The target is a bacterial DUF309 domain-containing protein, or possibly one domain of it: MSDIERFIQAVQNEEFAPAHEMLEHDWLEYKKTYRANDDQTAYKKAKALQGLINGTTALALYKKGKIQSYEKVWSTFLKYEHYLNEITLPQHNYFLQAQKLLHIKNKNITS

We start from a minibinder of 73 residues: MSEELLELSDLTEEQLEYIEKIARIYSVNISDPDLSDEERLFFVELFLDYMRDKGFDPAVGFRVLAERLKEIQ

Nothing here has been assayed; every structure and every effect on binding is a model's prediction.

On the binder's first helix, I25 lies against target E24, V28 against W27, K31 and Q50, and N29 hydrogen-bonds to Q50 and N54. In the following loop, D32 and D34 both form salt bridges with target K47. From the second helix, F42, F43 and L46 cover a patch around target L61 and V73, while D53 pairs with target K64.

What happens if we make L35→K/L46→V in the binder? The result is a large predicted loss. L35 only grazed the target and L46 rested on target L61, but this candidate cannot be placed with confidence. Either the added charge or the shorter side chain could be responsible. We keep the starting design.

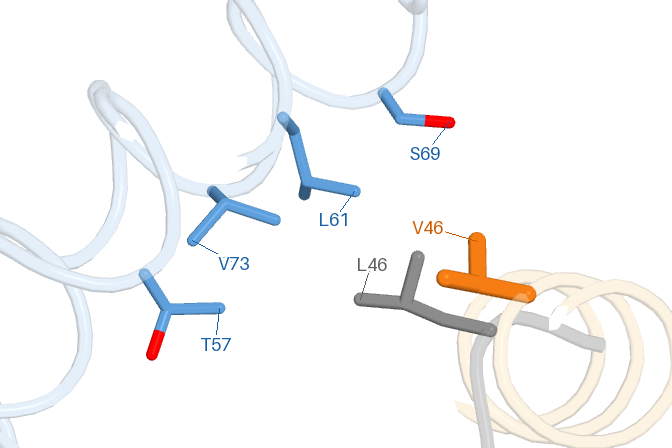
L46→V near target T57, L61, S69 and V73, with the old side chain gray, the new one orange and target residues blue. Throughout, dashed lines are the polar contacts of just the one model drawn; the text counts only contacts that most of the models share.

Does one extra carbon, V28→I, matter? It brings a large predicted gain, and this candidate becomes the current lead. Isoleucine keeps the contacts with target W27 and Q50 and gives up K31, while binder R24 and R68 both pick up target E24. It plausibly fills the space beside the tryptophan better.

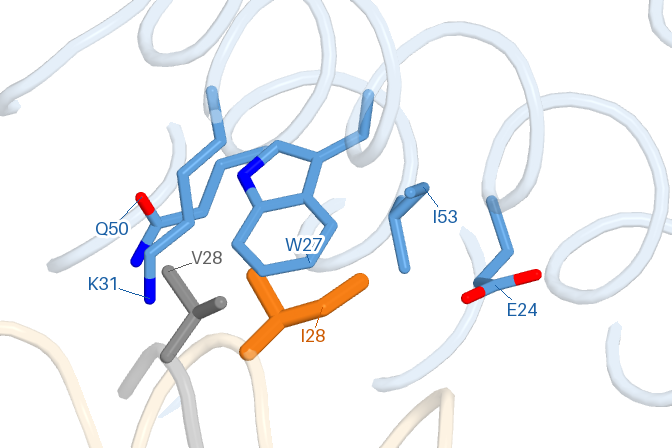
V28→I among target E24, W27, K31, Q50 and I53.

How about D53→L, on the second helix? It is predicted to be strongly deleterious, and D53 stays. In the current lead the aspartate forms salt bridges with target K64 and K66, whereas leucine merely leans on K64. A nonpolar contact seems a poor substitute for negative charge beside two lysines.

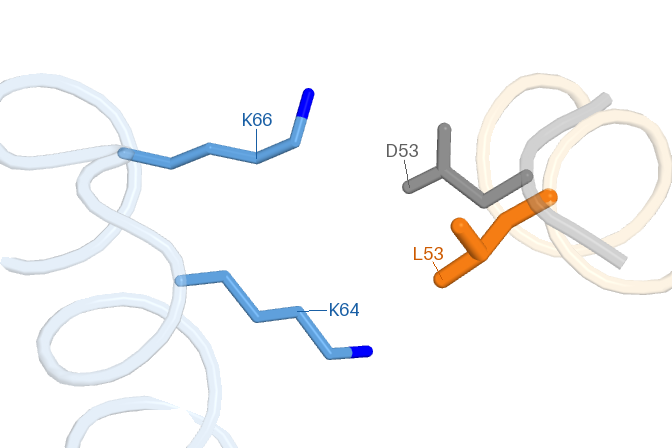
D53→L beside target K64 and K66.

What if position 28 grows again, with I28→F? We get a large predicted loss and keep isoleucine. The ring touches target W27, L28 and K31 but leaves Q50, and binder K21 loses its salt bridge to target E21. Although new contacts form nearby, the bulk probably nudges the first helix out of its preferred seat.

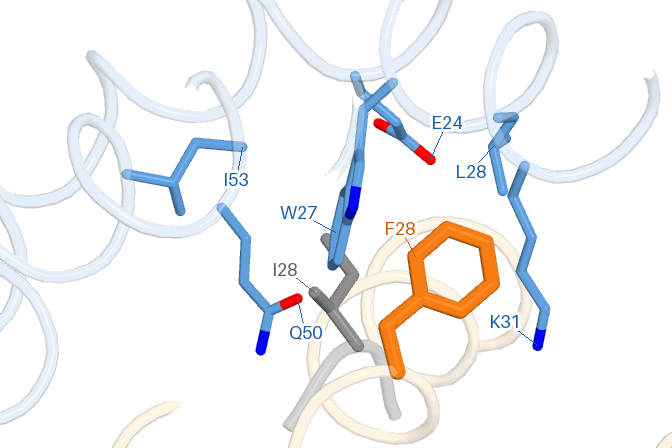
I28→F among target E24, W27, L28, K31, Q50 and I53.

What would you expect from Y50→E? This mutation is predicted to be beneficial, and it joins I28 in the current lead. The tyrosine, on the second helix, hardly reached target K64; glutamate forms a salt bridge with it. Other contacts shift too, with binder Y26 gaining target T57 and binder R68 losing target E24. This comparison cannot separate the new charge from the removal of the ring.

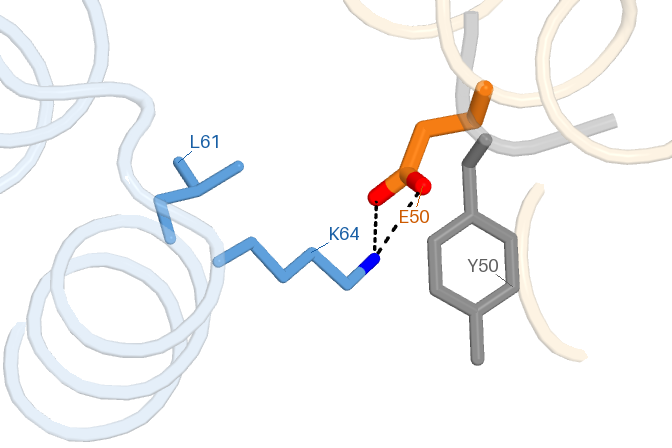
Y50→E near target L61 and K64.

Back on the first helix, how does K21→Y fare? It is predicted to be damaging and is set aside. Lysine made a salt bridge with target E21. Tyrosine instead lies against target P18, H20 and E21 and hydrogen-bonds to the backbone of A17. Touching more residues apparently does not repay the loss of a polar partner for that glutamate.

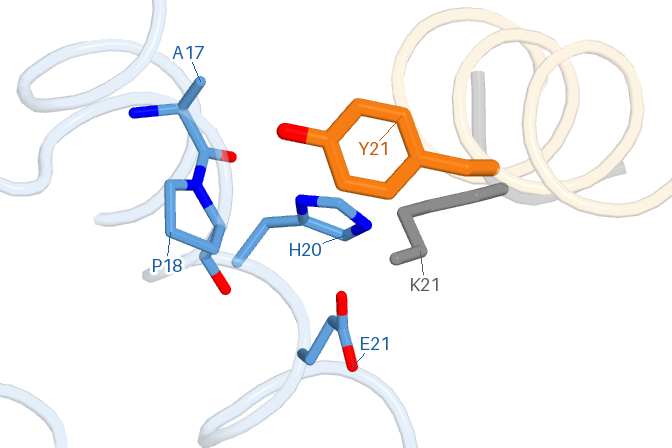
K21→Y beside target A17, P18, H20 and E21.

And N29→W, further along that helix? The predicted loss is large, so we discard it. Asparagine hydrogen-bonded to target Q50 and N54, and with tryptophan no reliable binding arrangement emerges. The big ring probably neither fits here nor reproduces the amide's bonds.

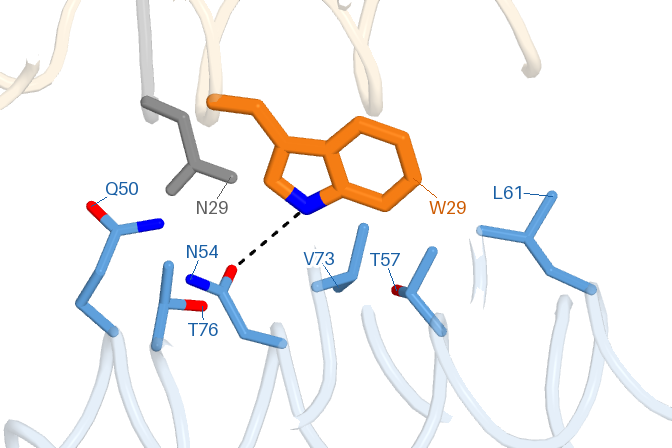
N29→W among target Q50, N54, T57, L61, V73 and T76.

What does trimming a side chain do, as in I25→A? It is predicted to be neutral, and the current lead stands. Isoleucine touched target H20 and T57; alanine keeps only H20, while binder F42 regains target V73. The extra bulk at this first-helix position appears dispensable.

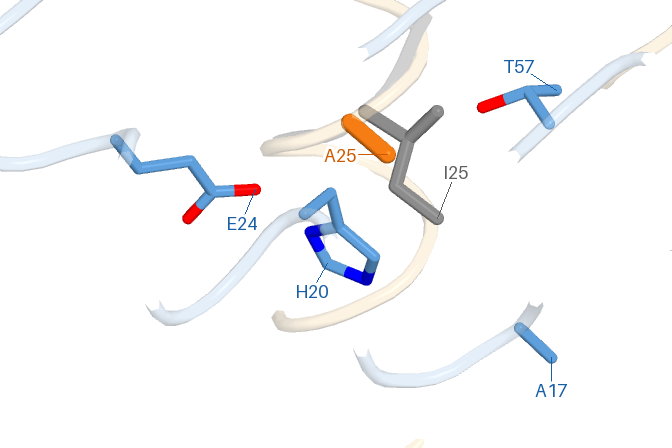
I25→A near target A17, H20, E24 and T57.

What comes of changing both of these helices, with N29→Y/F43→L? The pair is predicted to be severely damaging, and neither mutation is kept. N29 bonded to target Q50 and N54, and F43 rested on target V73, but this candidate has no dependable placement. The tryptophan result makes position 29 the likelier cause, though the leucine is not tested alone.

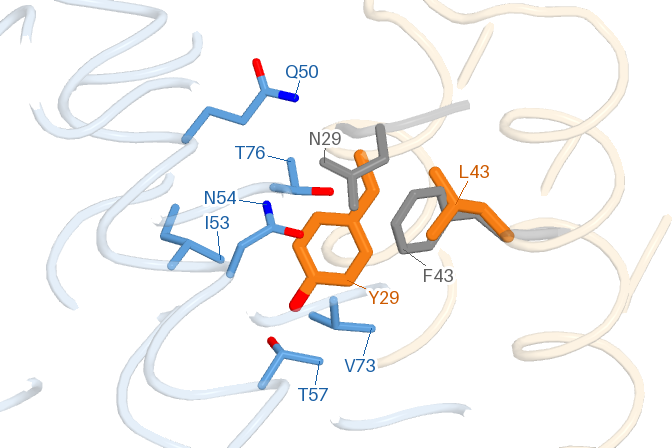
N29→Y/F43→L, laid onto the earlier design's pose, with target Q50, I53, N54, T57, V73 and T76.

What, then, of F43→M by itself? It is predicted to be tolerated, with no advantage, so phenylalanine remains. Methionine lies against target V73 just as the ring did, which suggests that this hydrophobic contact does not require an aromatic side chain.

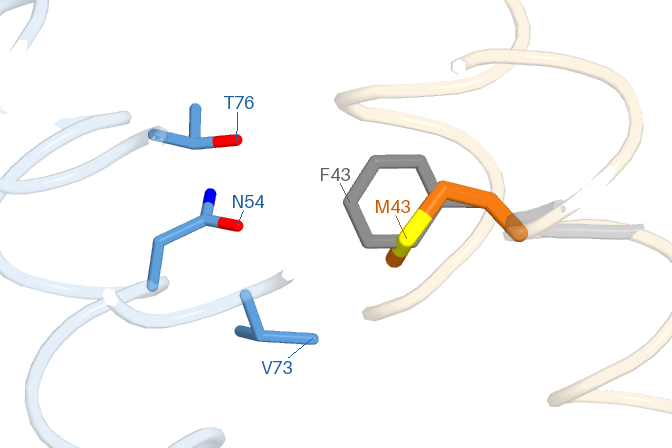
F43→M near target N54, V73 and T76.

Does it matter which positive residue we use, as in R24→K? The swap is predicted to be neutral and is not adopted. From the first helix, arginine both touches target E24 and forms a salt bridge with it; lysine keeps only the touch. That bridge seems to add little, as is common for charge pairs open to water.

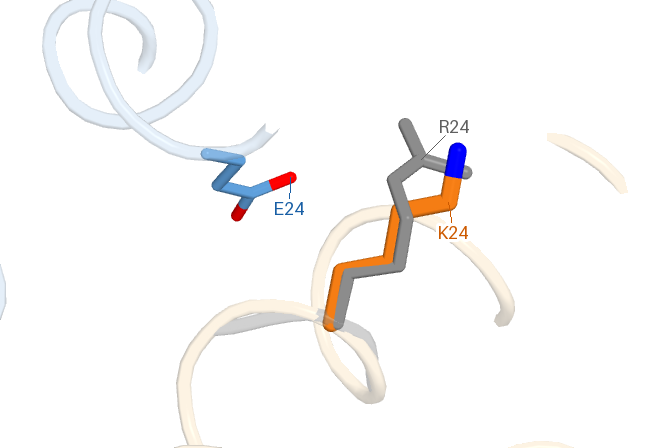
R24→K beside target E24.

How does N29→L do, given that leucine is close to asparagine in size? It gives a large predicted loss, and N29 stays. Leucine settles against target N54, T57 and V73, but the asparagine's hydrogen bonds are gone, and binder D32 also loses its bond to target Q50. Taken with the aromatic replacements, this points to a need for polar bonding as well as fit.

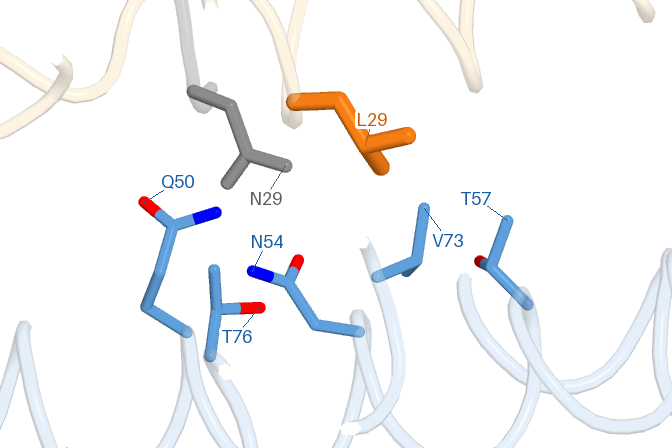
N29→L among target Q50, N54, T57, V73 and T76.

What about two new hydroxyl groups, K21→S/F43→Y? Together they are predicted to be advantageous, and both enter the current lead. Serine trades the lysine's salt bridge for hydrogen bonds to target H20 and E21. Tyrosine keeps the contact with target V73 and adds hydrogen bonds to T76 and the backbone of K72, while binder F42 returns to V73. Either set of bonds could explain the gain, so neither mutation gets the credit alone.

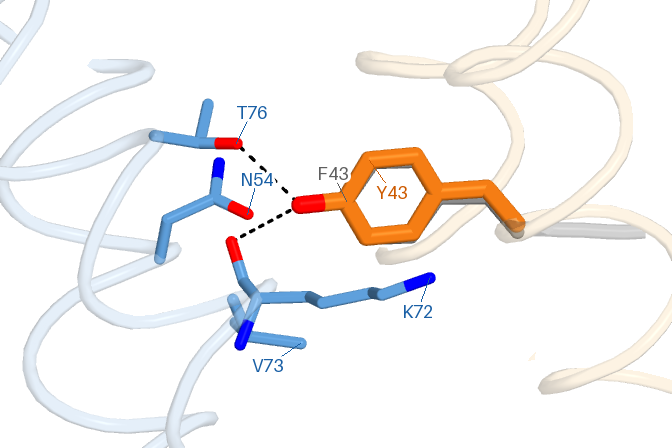
F43→Y near target N54, K72, V73 and T76.

Moving to the loop, what follows from D34→A? It is predicted to be neutral, leaving the current lead unchanged. The aspartate had a salt bridge to target K47, a hydrogen bond to target Y43 and a backbone hydrogen bond with target K79; alanine only brushes the surface. Binder L35 gains target Y80, but the contacts do not really explain why so much can be given up.

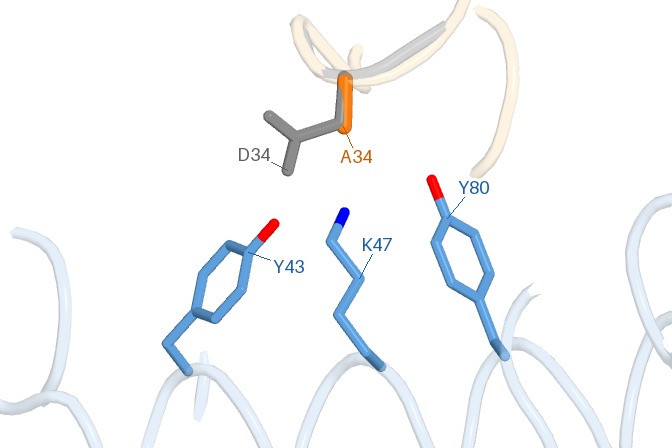
D34→A beside target Y43, K47 and Y80.

And its neighbour in the loop, with D32→L? This is predicted to be strongly deleterious, so we keep the aspartate. D32 paired with target K47 and hydrogen-bonded to Q50 and Y80, and the leucine candidate cannot be reliably positioned. A hydrocarbon side chain can make none of those bonds, which probably anchor the loop.

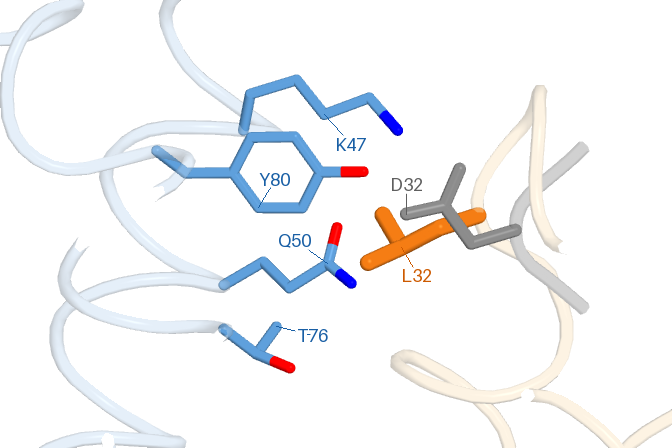
D32→L, laid onto the earlier design's pose, with target K47, Q50, T76 and Y80.

What happens when E50→V removes the charge we added earlier? It is predicted to be tolerated, without a gain, and E50 stays. The salt bridge to target K64 disappears, valine finds no lasting contact, and binder F42 slips off target V73. The earlier improvement may therefore owe more to removing tyrosine than to forming the bridge.

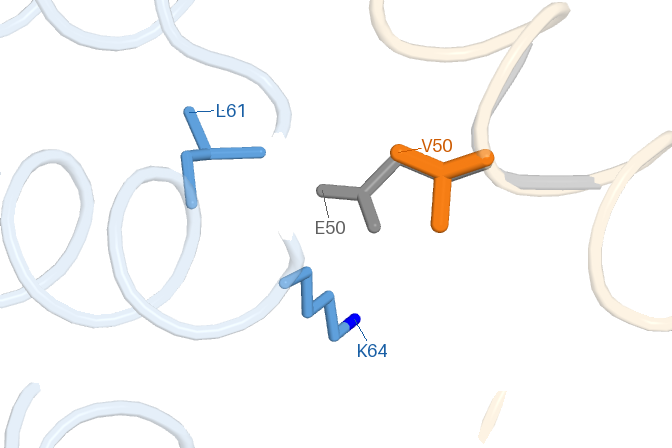
E50→V near target L61 and K64.

The best design overall carries K21→S/V28→I/F43→Y/Y50→E, a large predicted gain over the start, with a confidently modelled interface: MSEELLELSDLTEEQLEYIESIARIYSINISDPDLSDEERLFYVELFLDEMRDKGFDPAVGFRVLAERLKEIQ

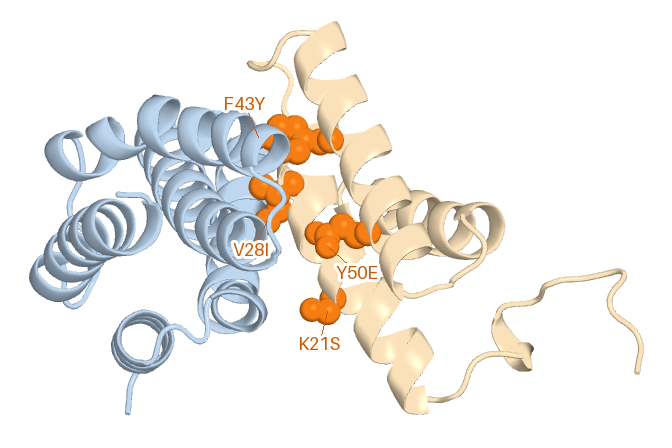
The whole final complex, with the target pale blue, the binder pale orange and side chains that differ from the start as orange spheres.

So what does this target want from a binder? The predictions favor a polar centre, with asparagine at binder position 29 bonding to target Q50 and N54, and aspartate at 32 engaging target K47, Q50 and Y80. Around it, they favor a medium-sized branched hydrophobe at 28, isoleucine against target W27, and an acid at 53 near target K64 and K66. Serine at 21 and tyrosine at 43 are favored as a pair, supplying hydrogen bonds from both helices. Binder positions 24, 25 and 34 accept the replacements tried, and 50 does about as well with valine as with glutamate.

The predictions argue against aromatic rings at 21, 28, 29 and probably 50, against leucine in place of the polar residues at 29, 32 and 53, and against combining lysine at 35 with valine at 46. Above all, they favor keeping the hydrogen bonds around target Q50 intact and fitting the neighbouring side chains without crowding them.